The binder covered a surface of the polymerase nucleotidyl transferase domain-containing protein from a Candidatus Lokiarchaeota archaeon where helices, strands and loops met. Leucines and aromatic rings made up much of this surface, with charged side chains around them. The structures and binding effects described here were computed, and only experiments could confirm them.

Target sequence: MNSNELKKLREDLIDLKRKNEVVLFGSHVEGGVRPISDIDVAVLSLDKDRDKNLKLQKELLGKFPLKYDIHVFELFPIYIQISIVENYLVLFGDLLDISEYFYKYRKRWDDCKYRILSNQFSSNKERLSLLK

Starting binder, a 94-residue minibinder: SKAYLKYKKLQHKINKKLAKGELSSKEDMKKAIKSLLKAAEKVNAAAIKAAVPGDVDDVDVEDLFNPEYSIIFIESGFTRIYFLLLFYEDLFLN

Modelled complex:
Amino acid sequence: MNSNELKKLREDLIDLKRKNEVVLFGSHVEGGVRPISDIDVAVLSLDKDRDKNLKLQKELLGKFPLKYDIHVFELFPIYIQISIVENYLVLFGDLLDISEYFYKYRKRWDDCKYRILSNQFSSNKERLSLLK
Amino acid sequence: SKAYLKYKKLQHKINKKLAKGELSSKEDMKKAIKSLLKAAEKVNAAAIKAAVPGDVDDVDVEDLFNPEYSIIFIESGFTRIYFLLLFYEDLFLN
């Protein structure tokens, strides 16, 4: 991601700046970007309250150009959160504060990742079964 | 690809309806999520074949949420379906 692309991205997403810390992740950070790839954006609420996070996520729907795939970080499954923690770019917010916040997720993952993975997969299967 | 563009257009339509409160019934929300799942399955056929040793025909949609396939999850857009399921649970099962 070059400096001109970052400037455009920050301009497009400027409404996020005043309320949230925001990171870029996925192929635009890791490489392997295809011409039609979405730009993956995570909004950090810094709040574990699920209802507040779902409200925030709903407020983000339909407010930004379609090429931006914007999700609340705290609502992701832990294995996606860890993927973000391992390779991200700060769009808005203090790099050191974000790094300190992400360290908490890394530590929890390192301590119990096998138990977490087993529980998350079972939970996702249960969620899909609700559509039957 | 064409399949990805169809998936993205469908996702956008669903998100707009959800934001406007136009997916107000349990049945309508289920139908929307199922439609997006079908579209995502088409998008991910090639990516799934590359990431899963064995025949893709034996891989269920539920297995796409398997943590071993986390990179496929992000790039395939199943994250968007995951978030719709969170909204479904919040609106209709809480």

At the start, the binder's helix 6 lay across target Leu54, Leu61, His71, Leu75 and Phe76. Helix 1 reached target Asp38 and Leu66, helix 5 met Tyr79 and Ile80, and helices 2 and 4 touched the target's C-terminal stretch. Each mutant was made from the baseline, the best design up to that point, and compared with it. All mutations were in the binder.

The first mutant combined p.Arg80His and p.Leu86Tyr, both in helix 6, and scored below the baseline. Arg80 had formed salt bridges with target Asp38 and Asp69, whereas histidine only grazed target Leu61 and His71. Leu86 had rested on target Leu75. The larger tyrosine also reached Arg50, Leu54 and Arg127 and hydrogen-bonded to the Leu75 backbone, while binder Tyr82 lost its own bond to that backbone. Binder Lys8 gained a salt bridge with target Asp69. The two tyrosines may have competed for one site, but neither mutation could be blamed separately.

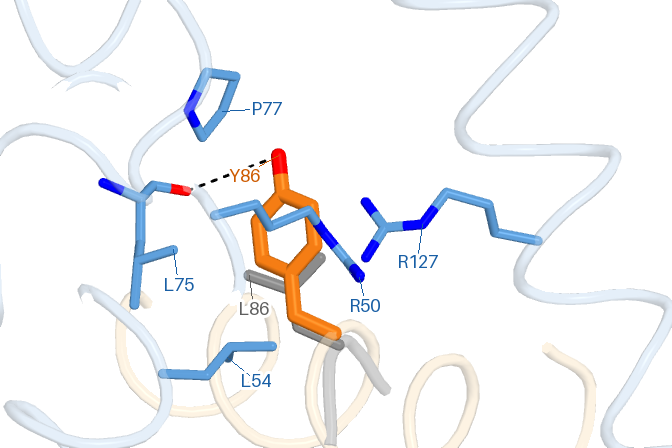
The p.Leu86Tyr site with target Arg50, Leu54, Leu75 and Arg127, showing the old side chain in gray, the new one in orange and target residues in blue. The close-ups each come from a single predicted structure, whose polar contacts are dashed; a bond that most other predictions lack is treated as absent in the text.

For p.Tyr82Arg, in helix 6, the predicted effect was strongly negative. Tyr82 had hydrogen-bonded to the backbone of target Leu75 and packed against Pro77. With arginine, the binder could not be placed reliably. Arginine can donate hydrogen bonds, but a flexible, charged chain was probably a poor substitute for an aromatic ring against proline.

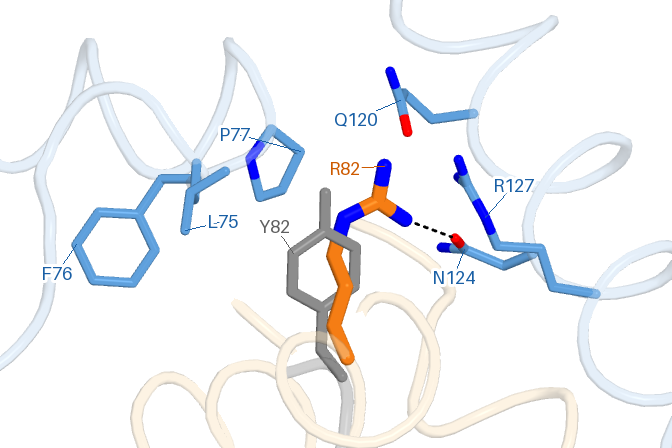
The p.Tyr82Arg site with target Leu75, Phe76 and Pro77.

The p.Asp90Pro mutant scored below the baseline. Asp90, late in helix 6, had leaned on target Leu54 while sitting near the like charge of Asp51. Proline removed that charge, yet the modelled complex became uncertain. Because proline lacks a backbone amide hydrogen, disruption of the helix may have outweighed any relief from repulsion.

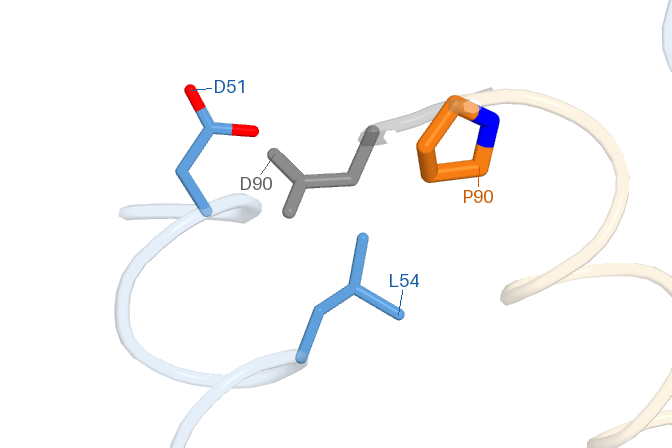
The p.Asp90Pro site with target Asp51 and Leu54.

With p.Phe83Asp, the design fell far below the baseline. Phe83, in the middle of helix 6, had nestled among target Gln57, His71, Leu75 and Phe76, and no dependable binding geometry emerged for the mutant. Aspartate presumably left much of this largely nonpolar site empty while introducing a charge that was costly to bury.

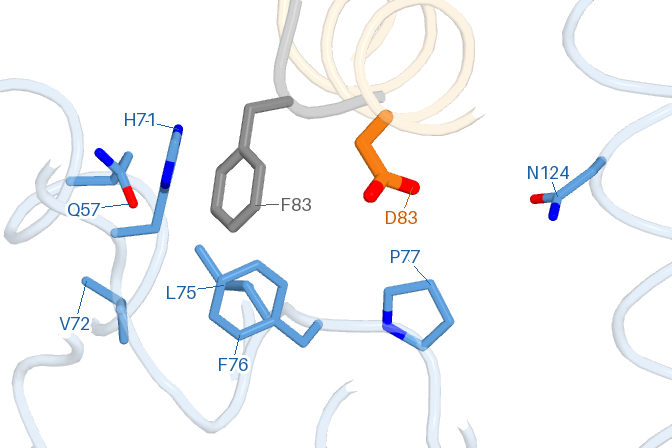
The p.Phe83Asp mutant laid onto the earlier design's pose, with target Gln57, His71, Leu75 and Phe76.

The predicted effect of p.Glu89Gln, in helix 6, was positive. Glu89 had formed salt bridges with target Arg50 and Arg127, while the neutral glutamine made a hydrogen bond to Arg50. The binder shifted, and its Lys30, Ile33 and Lys34 lost contacts with target Leu131. In exchange, binder Lys8 paired with target Asp69, Ile71 packed against target Tyr79, and Ile74 against target Phe76. The gain may have come from this reseating, since giving up salt bridges would not itself be expected to help. This mutant became the baseline.

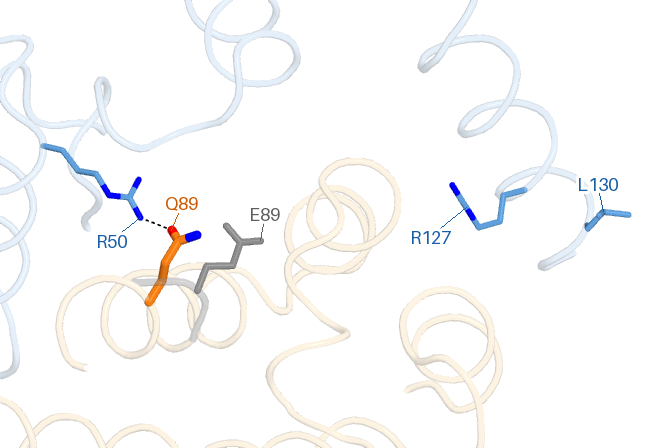
The p.Glu89Gln site with target Arg50 and Arg127.

Next, p.Tyr82Leu scored far below the new baseline, and its position on the target was unresolved. Leucine was hydrophobic, but offered neither tyrosine's flat ring against target Pro77 nor its hydrogen bond to the Leu75 backbone. Together with the arginine result, this suggested that the site favored a ring and a donor in one side chain, although their separate contributions remained unknown.

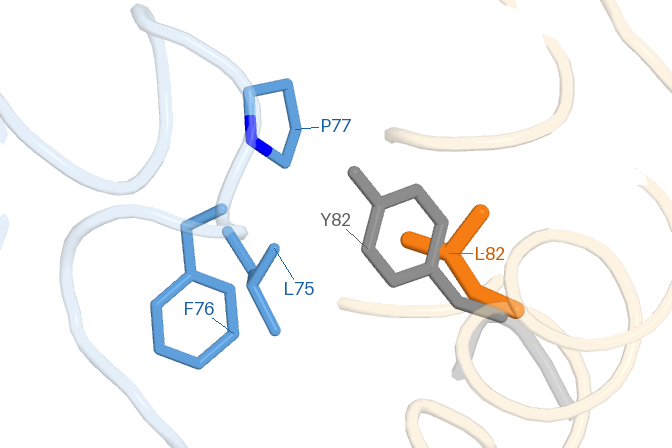
The p.Tyr82Leu mutant laid onto the earlier design's pose, with target Leu75, Phe76 and Pro77.

In helix 5, p.Ile72Val had an essentially neutral predicted effect. Ile72 had only brushed target Arg127, and the shorter valine made no lasting contact with the target. There was apparently little to lose here, and isoleucine was retained.

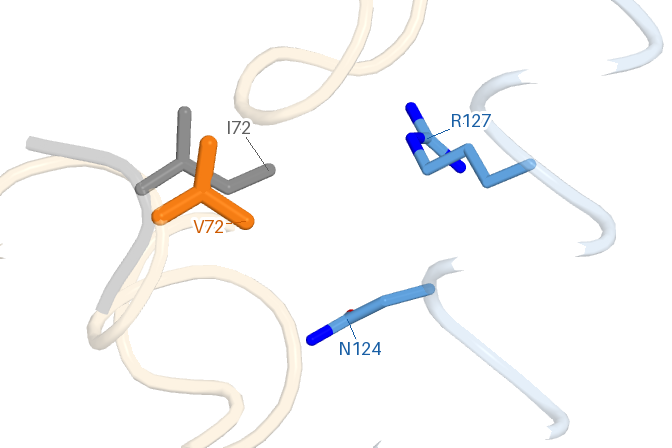
The p.Ile72Val site with target Asn124 and Arg127.

A large negative effect was predicted for p.Tyr4Arg, in helix 1. Tyr4 had both packed against target Asp38 and hydrogen-bonded to it. Arginine might have paired with that aspartate, but instead lay near the positive charge of target Arg34. The binder moved, losing the bridge from its Lys8 to target Asp69 and the packing of Ile71 and Ile74 against target Tyr79 and Phe76. Binder Pro67 and Ile74 picked up target Leu117 and Phe25, and Arg80 regained its bridge to Asp38, but these did not compensate. Repulsion and the loss of tyrosine's contacts probably both contributed.

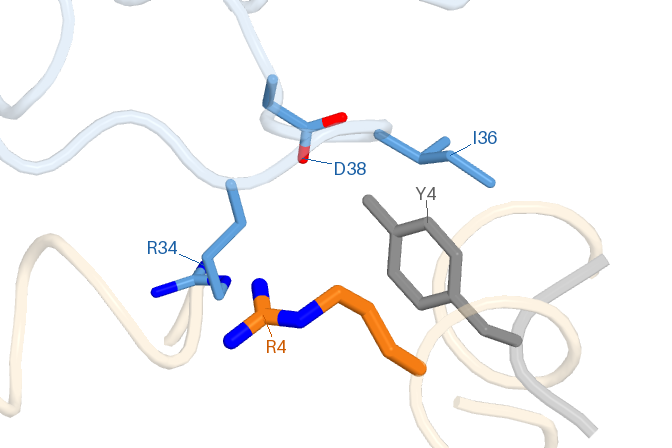
The p.Tyr4Arg site with target Arg34, Ile36 and Asp38.

The p.Arg80Gly mutant scored above the baseline. In that baseline, Arg80 no longer held its original salt bridges and merely skimmed target Gln57, Leu61, Ile70 and His71. Glycine kept a faint contact with His71. As the binder resettled, its Ala19 met target Leu61, Phe65 met Pro77 and Pro67 met Tyr79, while Ile71 and Ile74 lost packing around target Phe76, Pro77 and Tyr79. Removing a bulky, unpaired charge may have eased the fit, despite glycine's usual cost to a helix. The earlier histidine had come with a second mutation and had replaced a salt-bridged arginine, so it was a different comparison. Gly80 was carried forward alongside Gln89.

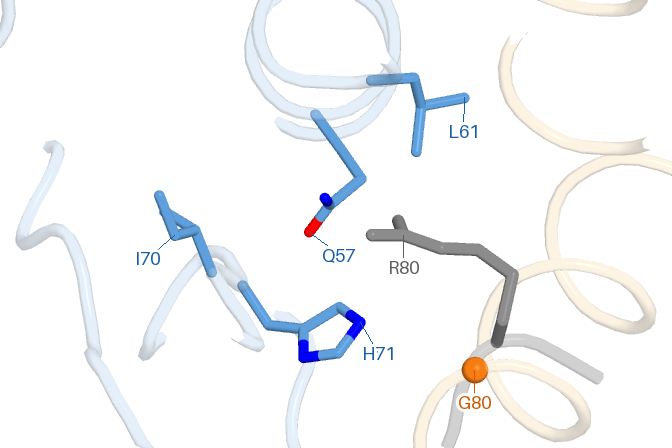
The p.Arg80Gly site with target Gln57, Leu61, Ile70 and His71.

With p.Tyr7Phe, in helix 1, the design scored about level with the baseline. Neither ring made persistent contact with the target, so the missing hydroxyl had no interface partner to lose. Tyrosine stayed.

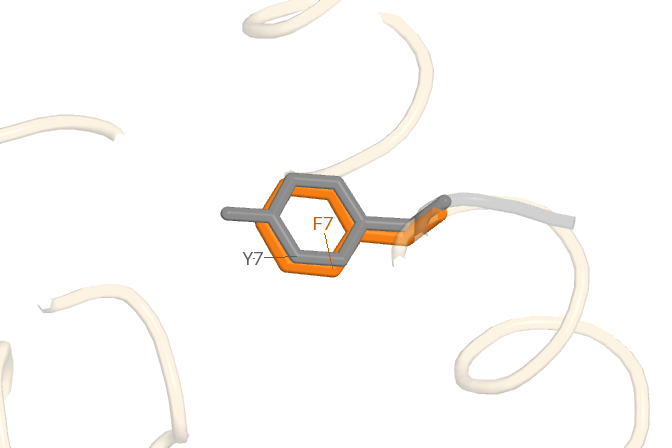
The p.Tyr7Phe site, with no target residue close enough to be drawn.

Together, p.Ser24Lys in a loop and p.Glu41Ala in helix 2 had a positive predicted effect. Neither position touched the target consistently, before or after. The pose nevertheless changed: binder Ile71 packed against target Pro77 and Tyr79, and Ile74 returned to Phe76, while binder Phe65 and Pro67 let go of Pro77 and Tyr79. The pair made the binder more positively charged, and alanine suits a helix, but no direct contact explained the gain and neither mutation was tested alone. Both entered the baseline.

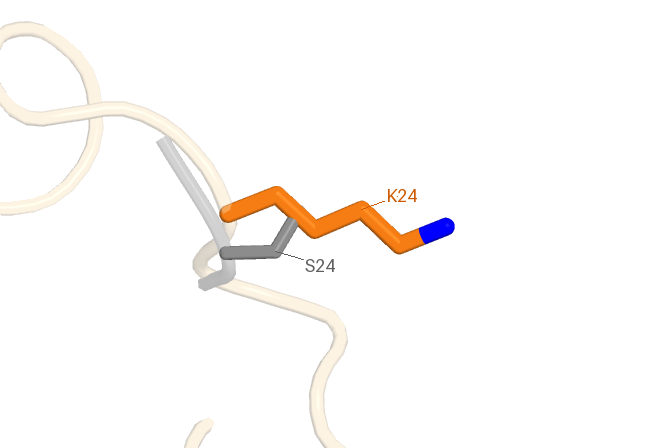
The p.Ser24Lys site, with no target residue near enough to appear.

The double mutant carrying p.Ile74Leu in helix 5 and p.Phe87Ile in helix 6 scored below the baseline. Ile74 had packed against target Phe76, Pro77 and Ile80, of which leucine kept only Ile80. Phe87 had spread across target Leu54, Gln57, Lys58 and Leu61, whereas isoleucine made only glancing contacts there. The binder slid, so that Phe65 and Pro67 again replaced Ile71 on target Pro77 and Tyr79, and binder Thr79 lost target His71. Both replacements were hydrophobic, which suggested that shape and reach mattered, though their effects could not be separated.

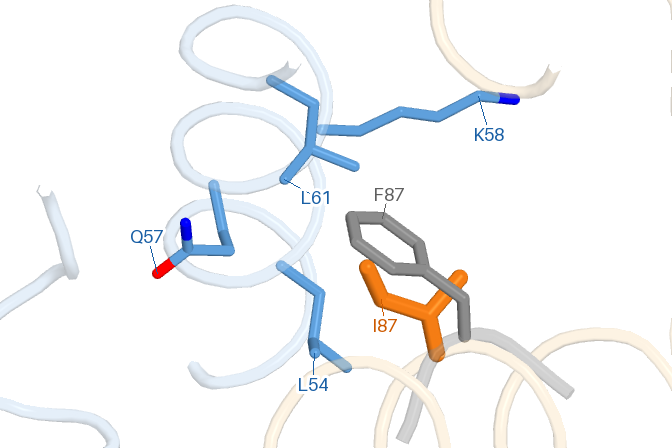
The p.Phe87Ile site with target Leu54, Gln57, Lys58 and Leu61.

The predicted effect of p.Phe83Leu was also negative, and large. Leucine retained packing against target Gln57 but lost the ring's contacts with His71, Leu75 and Phe76. Binder Ile71 also came away from target Pro77, and Thr79 from Phe76. Since both aspartate and leucine fared badly, the site appeared to need the breadth of an aromatic ring as well as nonpolar character.

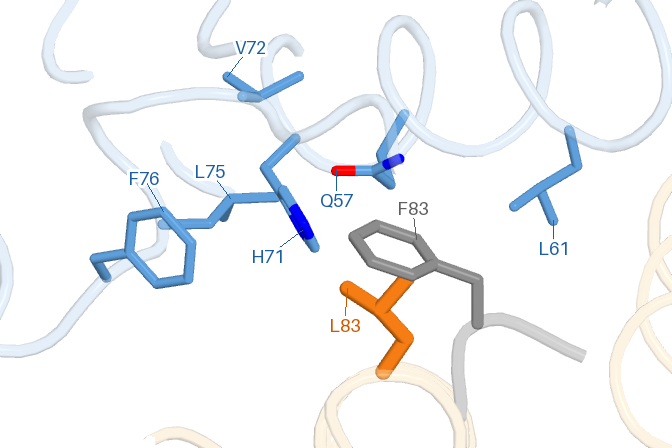
The p.Phe83Leu site with target Gln57, His71, Leu75 and Phe76.

The p.Leu86Ala mutant scored far below the baseline. Leu86 had made only light contact with target Arg50, Leu54 and Leu75, yet alanine left the binder without a trustworthy placement. Those contacts did not account for so large a drop. Leucine may have filled space between the neighboring rings or supported the binder's own fold.

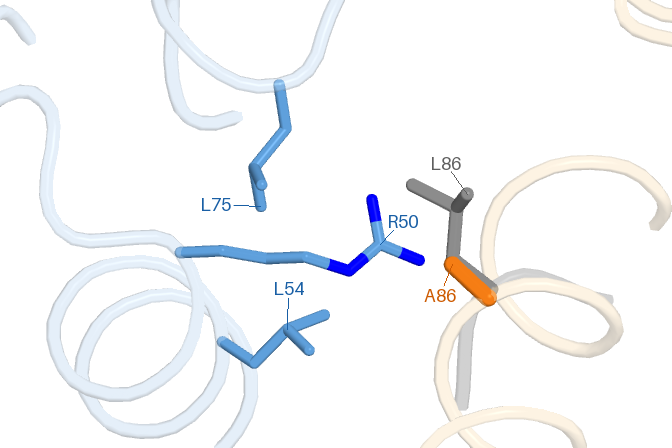
The p.Leu86Ala mutant laid onto the earlier design's pose, with target Arg50, Leu54 and Leu75.

Little change was predicted for p.Glu75Asp, in helix 5. Glu75 had just reached target Ile80, and aspartate lightly touched both Tyr79 and Ile80. Binder Ile74 lost its packing against target Phe76 without an evident penalty. The charge was conserved at what seemed a peripheral position, and the baseline stood.

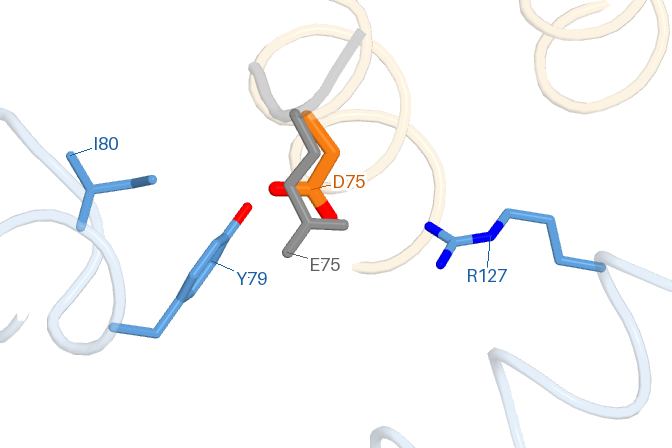
The p.Glu75Asp site, with the old binder laid onto the new pose, beside target Tyr79 and Ile80.

Combining p.Lys16Asn in helix 1 with p.Glu75Tyr also scored about the same as the baseline. Asparagine weakened the contact that Lys16 had made with target Gly62, while tyrosine turned a marginal touch on target Ile80 into real packing. These changes may have cancelled, or each may have mattered little. Neither was kept.

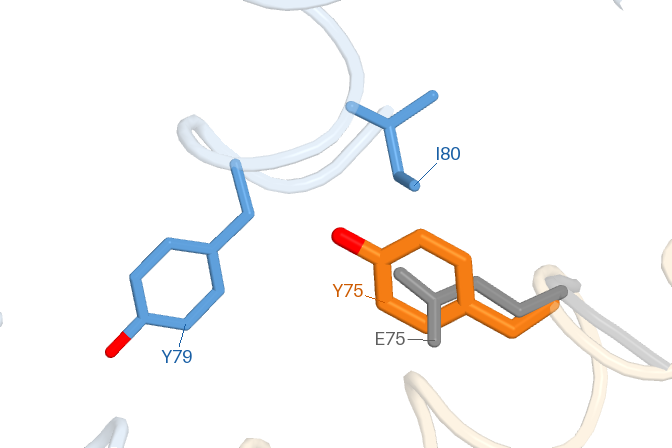
The p.Glu75Tyr site, with the old binder laid onto the new pose, beside target Tyr79 and Ile80.

The best design overall carried p.Ser24Lys, p.Glu41Ala, p.Arg80Gly and p.Glu89Gln. It scored far above the starting binder, and its interface was predicted with confidence.

Final binder: SKAYLKYKKLQHKINKKLAKGELKSKEDMKKAIKSLLKAAAKVNAAAIKAAVPGDVDDVDVEDLFNPEYSIIFIESGFTGIYFLLLFYQDLFLN

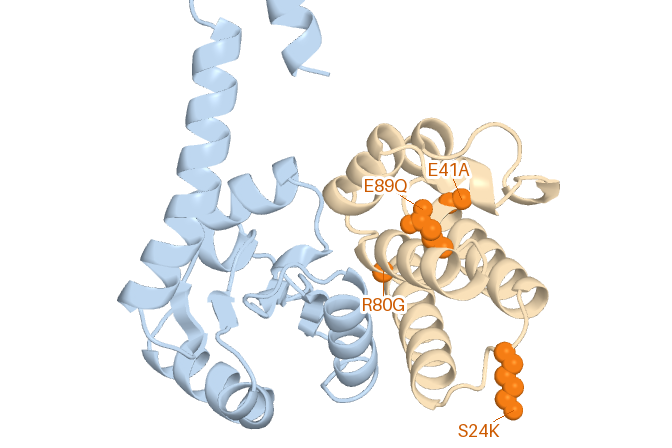
The whole final complex, with the target in pale blue, the binder in pale orange and side chains that differ from the start as orange spheres.

For this target, the predictions favored an interface built on helix 6. Its clearest needs were tyrosine at binder position 82, against target Pro77 and the Leu75 backbone, phenylalanine at 83, against target His71, Leu75 and Phe76, and leucine over alanine at 86. In helix 1, Tyr4 was preferred beside target Asp38, with binder Lys8 bridging to Asp38 and Asp69. Keeping binder Ile74 and Phe87 on their hydrophobic patches was supported only as a pair, as was adding Lys24 and Ala41. Neutral glutamine at 89 and, in that background, glycine at 80 did better than the original charged residues, while positions 7, 72 and 75 tolerated the changes tried. The predictions argued against charged or smaller replacements for the rings at 82 and 83, proline at 90, and a positive charge at position 4 near target Arg34.